# Fitting a nanobody to the strands of HesB

A lone histidine sits among the β-strands of one face of HesB, an Fe-S cluster assembly protein from Pseudonocardiaceae. The site around it combines a row of aspartates, a patch of aliphatic side chains and a loop bearing an arginine. A script edited a 125-residue nanobody against this surface, making each design from the parent, meaning the best design up to that point. Every structure here, and every gain, loss or lack of change, was computed rather than measured.

Target sequence: MLVLTPAAVAVVNTLTTAQGWSEDAGLRISAADAPEEGRLQVELAPEPAAQDQVLADSGARVFLDPSAASTLDDKVLDADIDEQGAAHFVLGAQTNDNHTP

Starting nanobody: QVQLQESGGGLVQPGGSLRLSCAASGLTSSINAMGWFRQAPGKEREFVAMIRWIRGSTDYADSVKGRFTISRDNGKNTVYLQMDSLKPEDTAVYYCAAISINYIPGRRPGAYDSWGQGTQVTVSS

Backbone model:
Amino acid sequence: MLVLTPAAVAVVNTLTTAQGWSEDAGLRISAADAPEEGRLQVELAPEPAAQDQVLADSGARVFLDPSAASTLDDKVLDADIDEQGAAHFVLGAQTNDNHTP
Amino acid sequence: QVQLQESGGGLVQPGGSLRLSCAASGLTSSINAMGWFRQAPGKEREFVAMIRWIRGSTDYADSVKGRFTISRDNGKNTVYLQMDSLKPEDTAVYYCAAISINYIPGRRPGAYDSWGQGTQVTVSS
Repeated sequence: MLVLTPAAVAVVNTLTTAQGWSEDAGLRISAADAPEEGRLQVELAPEPAAQDQVLADSGARVFLDPSAASTLDDKVLDADIDEQGAAHFVLGAQTNDNHTP
Repeated sequence: QVQLQESGGGLVQPGGSLRLSCAASGLTSSINAMGWFRQAPGKEREFVAMIRWIRGSTDYADSVKGRFTISRDNGKNTVYLQMDSLKPEDTAVYYCAAISINYIPGRRPGAYDSWGQGTQVTVSS
């Protein structure tokens, strides 16, 4: 299951609050047009799509399409906001408290 | 769109060094990461190195760790690849690539939405 850093939680909460949408809003991560290329897109969404996996951490909501959910299962989402107010999302590896690879 | 222009390629002897540069222009406020790939004749384009815009964290292919260093010019959209201890197997066309802020950075060529034209690096005695 994807894990968020405290920074990623704060960034997602900041962005969704700024939109003024309902408490159902979150960050959506999905496969781009050609999923075999491995490109993952991020965007703010007012609600999850029907097949999305929904994650919640301290009020931050993240929606993963089936492809993103599989790809990100062993990852950490990190984020920061630049001087222009734009959010940057990146991945890291989870720590090694695993049951099976 | 972001436009990328590489420079600094050339011919060098084994054990030598080169520094590649990649200047980004256009919608540069939308960059999330920049990196380098290389392609030898008859081979697939392979990942070399990447630098992320947040905190400047880097990622390297195992084959170049300790020999190549990726860096970014502060306040500019120029990325460098310092290549030391060059070997004949480093001979390739080197491509600069960028990932926009709408996408999550990765090592696969498909993660990159902007590409330069490439610069030739030849390592030969």

Residues are numbered sequentially along each chain, not by an antibody scheme. In the starting model, the target's histidine, H88, touched all three binding loops of the nanobody. CDR2 also reached the target's D78 and D80, while CDR3 ran along the target's L40 to V42 and met its arginine, R39.

## CDR1 and CDR2 around the histidine

The first design made the CDR1 edit N32->F, and predicted affinity was far lower. The asparagine had hydrogen-bonded to the target's H88 and to the backbone of F89. Phenylalanine is bulkier and cannot make those bonds, which may be why no reliable complex emerged.

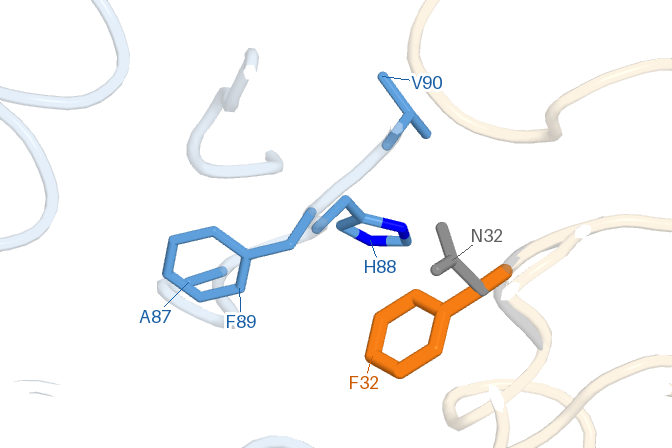
N32->F overlaid on the parent's pose near target H88 and F89, with the old side chain in gray, the new one in orange and target residues in blue. Throughout, dashed lines are the polar contacts of just the one model drawn; the text goes by what most predictions agree on, which may be fewer bonds.

Pairing I54->L in CDR2 with D113->E in CDR3 gave a better predicted binder. The isoleucine had rested against the target's A79, D80, H88 and V90. Leucine kept D80 and H88 but exchanged the others for D82. Meanwhile, glutamate settled against the target's R39, which the shorter aspartate had only grazed.

Leucine branches farther from the backbone and may fit this surface better, and a longer acidic side chain plausibly suits a nearby arginine. Either edit could account for the gain. Both were carried forward in the new parent.

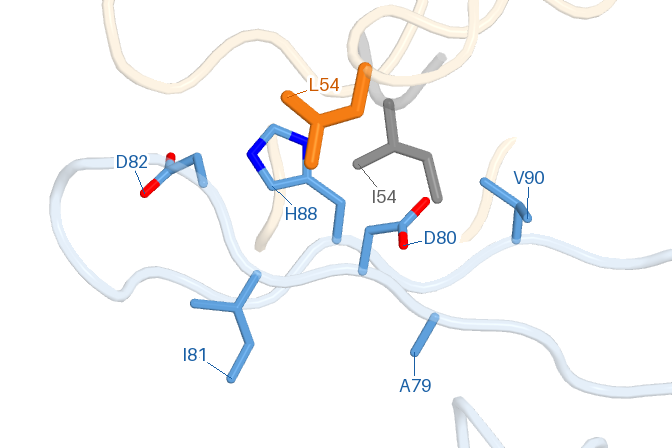
I54->L beside target A79, D80, D82, H88 and V90.

## CDR3 along the strand and the arginine loop

With Y103->E in CDR3, the nanobody was expected to be a much weaker binder. The tyrosine had lain across the target's R39, L40 and Q41, and the variant could not be placed with confidence. Although glutamate looks like a natural partner for arginine, the result suggests that a broad ring mattered more here than an opposite charge.

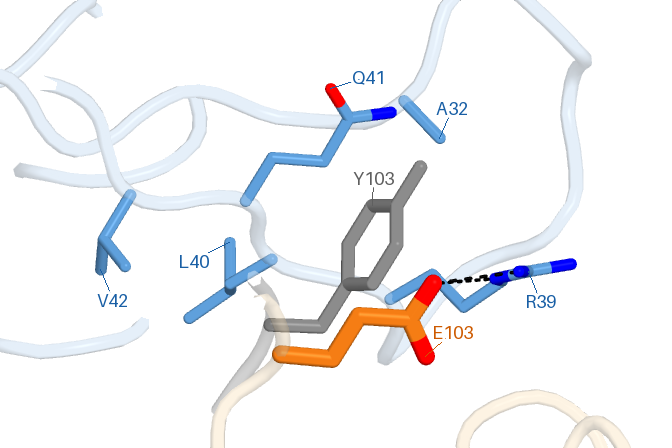
Y103->E beside target R39, L40 and Q41.

The neighboring edit I104->G was strongly disfavored by the calculation. The isoleucine had nestled among the target's I29, L40, V42, V90 and L91, while its backbone hydrogen-bonded to that of L40. Glycine can in principle keep such a bond, but it leaves the hydrophobic patch uncovered and makes the loop more flexible. Either effect could explain the lack of a dependable binding mode.

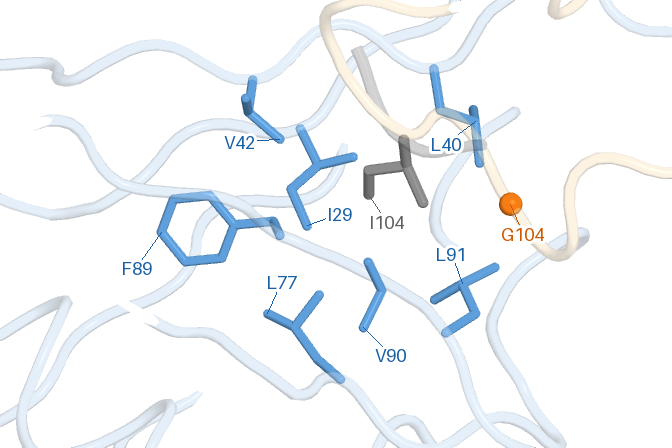
I104->G overlaid on the parent's pose among target I29, L40, V42, V90 and L91.

Farther along CDR3, Y112->R made a far poorer predicted binder. The tyrosine's backbone had hydrogen-bonded to the target's R39, a contact that does not itself explain why the variant's placement became uncertain. Perhaps the ring supported the loop's shape, or the new positive charge was unwelcome near the target's arginine.

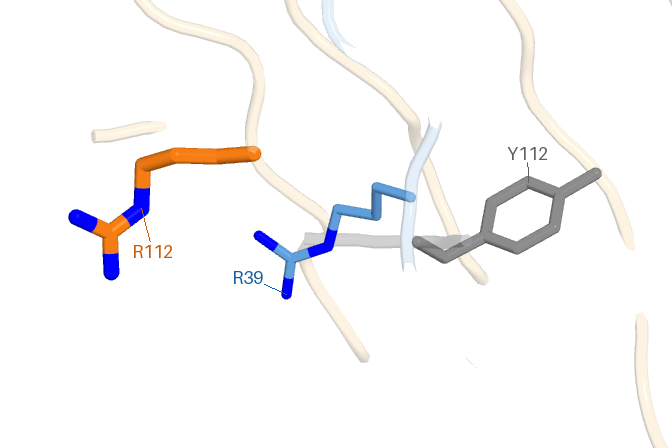
Y112->R superimposed on the parent's pose near target R39.

## Hydrogen bonds and loop shape in CDR1 and CDR3

Back in CDR1, N32->D sent predicted affinity far lower. In this parent, the asparagine hydrogen-bonded to the backbone of the target's F89, and the aspartate variant had no trustworthy fit. Aspartate is nearly the same size, but it is charged and lacks the amide's hydrogen-bond donor. Together with the phenylalanine result, this points to a need for a small, neutral, polar side chain.

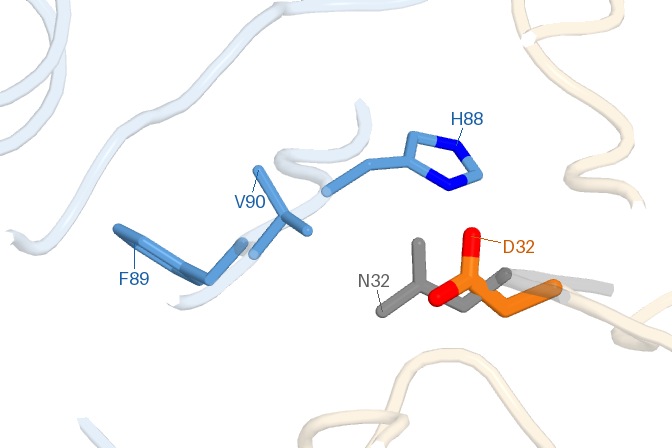
N32->D beside target H88, F89 and V90.

The design combining Y103->R and P105->V in CDR3 was expected to bind far more weakly. The tyrosine had covered the target's R39 to Q41, and the proline had leaned on its V90. No convincing arrangement replaced those contacts. Charge repulsion from R39 and the loss of proline's rigidity are both plausible causes, but this design could not separate them.

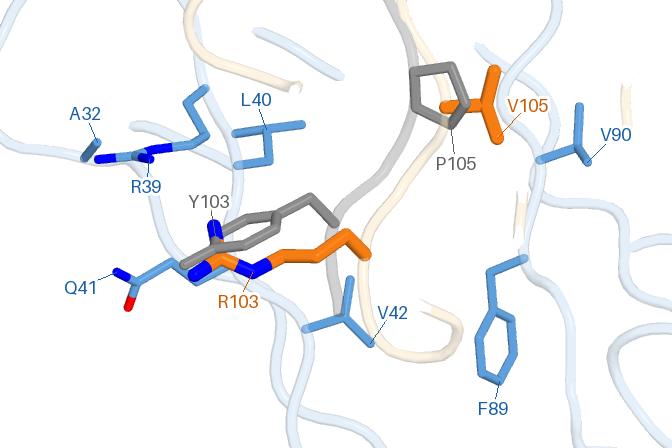
Y103->R and P105->V with target R39, L40, Q41 and V90.

The calculation heavily disfavored G110->T, also in CDR3. The glycine's backbone had hydrogen-bonded to the target's R39, whereas the variant had no clear position on the target. Glycine can adopt backbone angles that are difficult for a β-branched residue, so threonine may have distorted the turn presenting that bond.

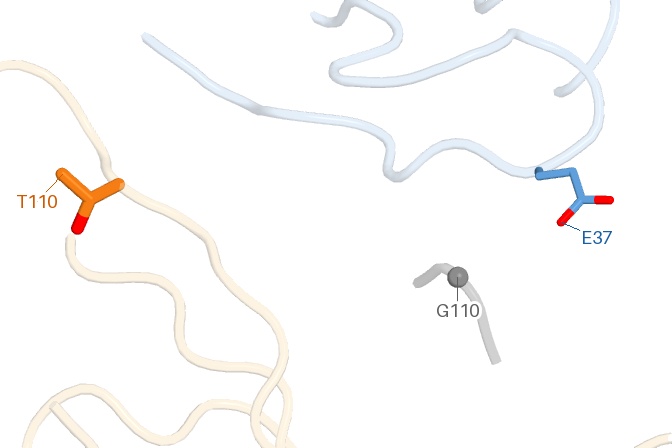
G110->T overlaid on the parent's pose near target E37.

Predicted affinity was also much lower after N102->L. This CDR3 residue had paired backbone to backbone with the target's V42. Leucine has the same backbone groups, so that contact does not explain why the modelled complex became unreliable. The asparagine's polar side chain may have helped organize the loop.

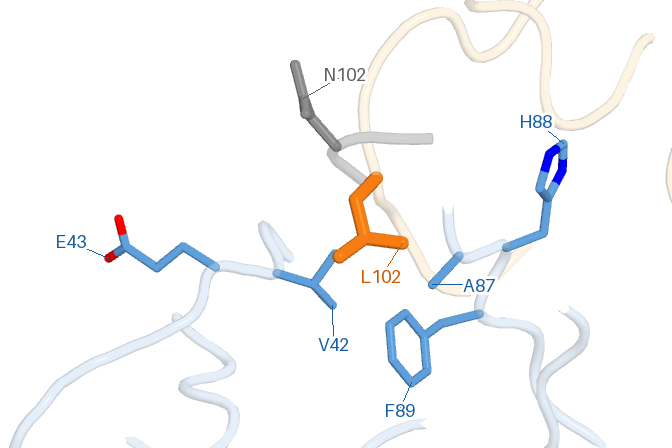
N102->L superimposed on the parent's pose near target V42, E43 and F89.

Making P105->L and R108->P together in CDR3 produced a much poorer predicted binder. In the parent, the proline touched the target's V90, and the arginine had no consistent partner on the target. The variant's own contacts were too uncertain to read. Removing one proline and adding another could have reshaped the loop, though neither edit can be blamed individually.

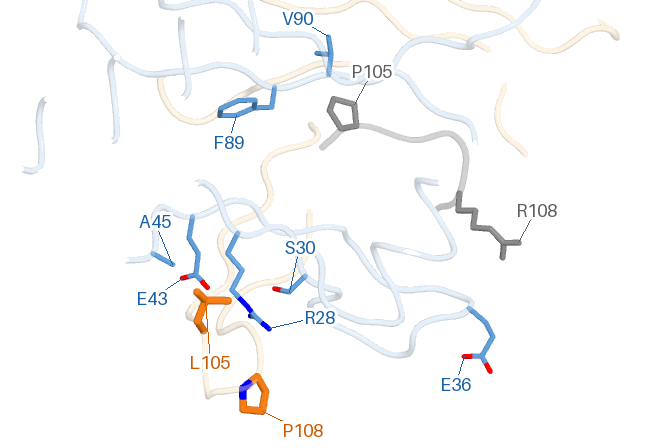
P105->L and R108->P overlaid on the parent's pose with target E36, F89 and V90.

## Packing across the arginine, aliphatic patch and strands

The CDR3 edit Y103->W lowered predicted affinity. Tryptophan retained the tyrosine's contacts with the target's R39, L40 and Q41, and added A32. Elsewhere, however, the nanobody's R55 lost its salt bridge to target D80, and its Y112 lost the backbone hydrogen bond to target R39.

The larger ring may have shifted the whole nanobody, gaining local contact at a cost to other parts of the interface. The penalty was milder than with glutamate, consistent with a preference for an aromatic ring of tyrosine's size.

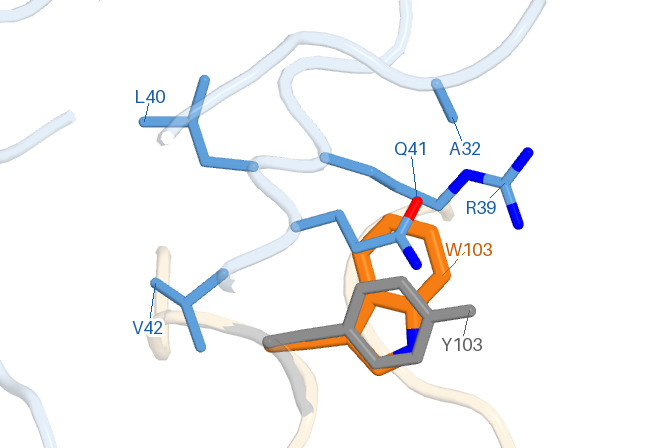
Y103->W beside target A32, R39, L40 and Q41.

A design with R55->G in CDR2 and I104->L in CDR3 was expected to be a weaker binder. The arginine had formed salt bridges with the target's D78 and D80, while glycine made no lasting contact. Leucine stayed in the target's aliphatic patch and kept the backbone bond to L40, losing V90 but gaining L72 and F89. The vacancy at position 55 is a plausible cause, but the altered packing at 104 may have contributed.

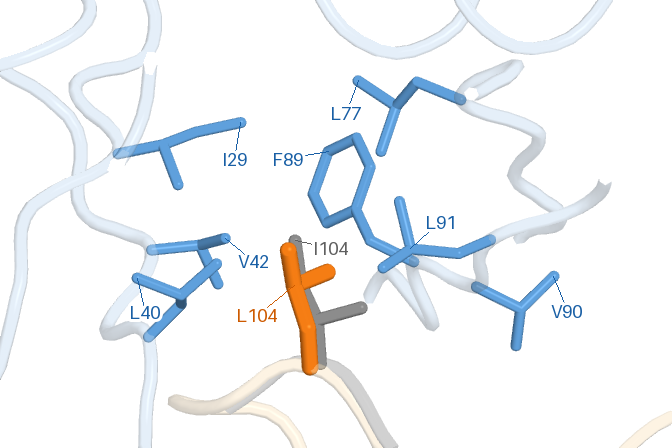
I104->L among target I29, L40, V42, F89 and L91.

Near the end of CDR3, E113->W was sharply disfavored by the calculation. The glutamate had rested against the target's R39, and with tryptophan the nanobody found no well-defined placement. Both aspartate and glutamate had been compatible with a modelled complex, so the lost negative charge or the added bulk may have been responsible.

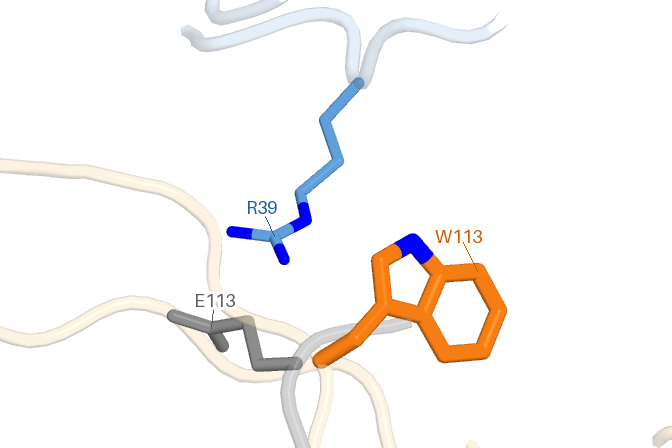
E113->W superimposed on the parent's pose beside target R39.

Combining N32->D in CDR1 with Y112->W in CDR3 left predicted affinity far lower. The parent had hydrogen bonds from its N32 to the target's F89 backbone, and from its Y112 backbone to target R39. Neither could be assessed in the uncertain model of the variant. Because N32->D had already caused a large drop alone, this design said little about tryptophan at 112.

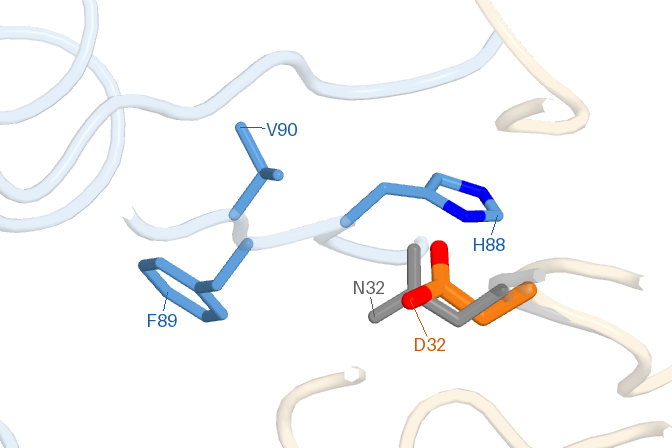
N32->D with target H88, F89 and V90.

## CDR2 over the aspartates

The edit R55->L in CDR2 raised predicted affinity, and the design became the parent. The arginine's salt bridges to the target's D78 and D80 gave way to leucine lying against D78, A79, D80 and V90.

An acidic surface might seem to demand a positive partner, but exposed salt bridges often contribute little because the charges must give up contact with water. The target's A79 and V90, along with the carbon portions of its aspartates, also offer nonpolar surface. Covering that surface was probably worth more than pairing the charges.

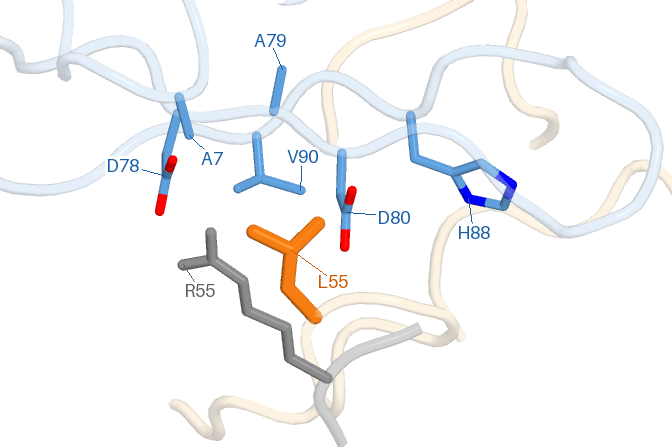
R55->L beside target D78, A79, D80 and V90.

At the same position, L55->A gave a poorer predicted binder. Where leucine had spanned the target's D78 to D80 and V90, alanine made no persistent contact. This suggests that leucine's advantage depended on reaching the surface, which a methyl group was too short to do. Leucine was retained.

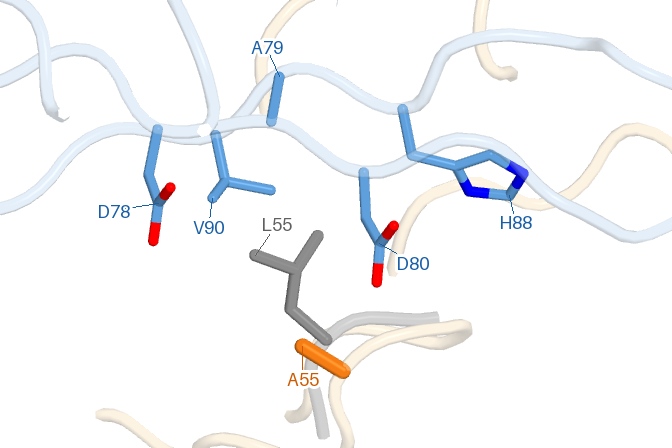
L55->A beside target D78, A79, D80 and V90.

## The interface as a whole

The best design overall carried I54->L, R55->L and D113->E, and it was expected to be a far stronger binder than the starting nanobody.

Final nanobody: QVQLQESGGGLVQPGGSLRLSCAASGLTSSINAMGWFRQAPGKEREFVAMIRWLLGSTDYADSVKGRFTISRDNGKNTVYLQMDSLKPEDTAVYYCAAISINYIPGRRPGAYESWGQGTQVTVSS

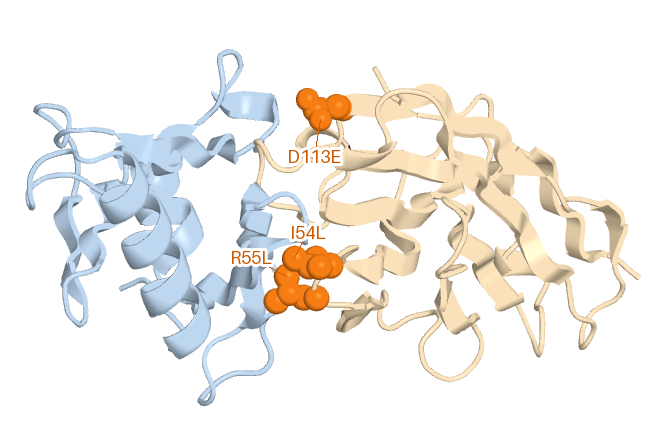
The whole final complex, with HesB in pale blue, the nanobody in pale orange and the side chains that differ from the start as orange spheres.

The predictions favored a CDR3 that paired with the target's strand, joining the backbones of nanobody N102 and I104 to those of target V42 and L40. They favored a substantial aliphatic side chain at 104 for the hydrophobic patch, and tyrosine at 103 over target R39 to Q41. The nanobody's P105 rested on target V90, while the backbones of its G110 and Y112 engaged target R39. Glutamate at 113 remained in the best design, although its benefit was never isolated and it was not among the final contacts.

In the other loops, the calculations favored a small neutral amide at 32 for the target's F89 backbone, and leucines at 54 and 55 over the aspartate-bearing strand and nearby H88 and V90. The evidence was clearer at 55, where leucine was tested alone and outperformed both arginine and alanine.

The predictions argued against bulk or negative charge at 32, charge or a larger ring at 103, and very short side chains at 55 or 104. They also disfavored leucine at 102, threonine at 110, arginine at 112 and tryptophan at 113. Overall, they favored preserving the CDR3 residues that present backbone to the target, while giving CDR2 enough nonpolar reach to cover the surface beside the aspartates.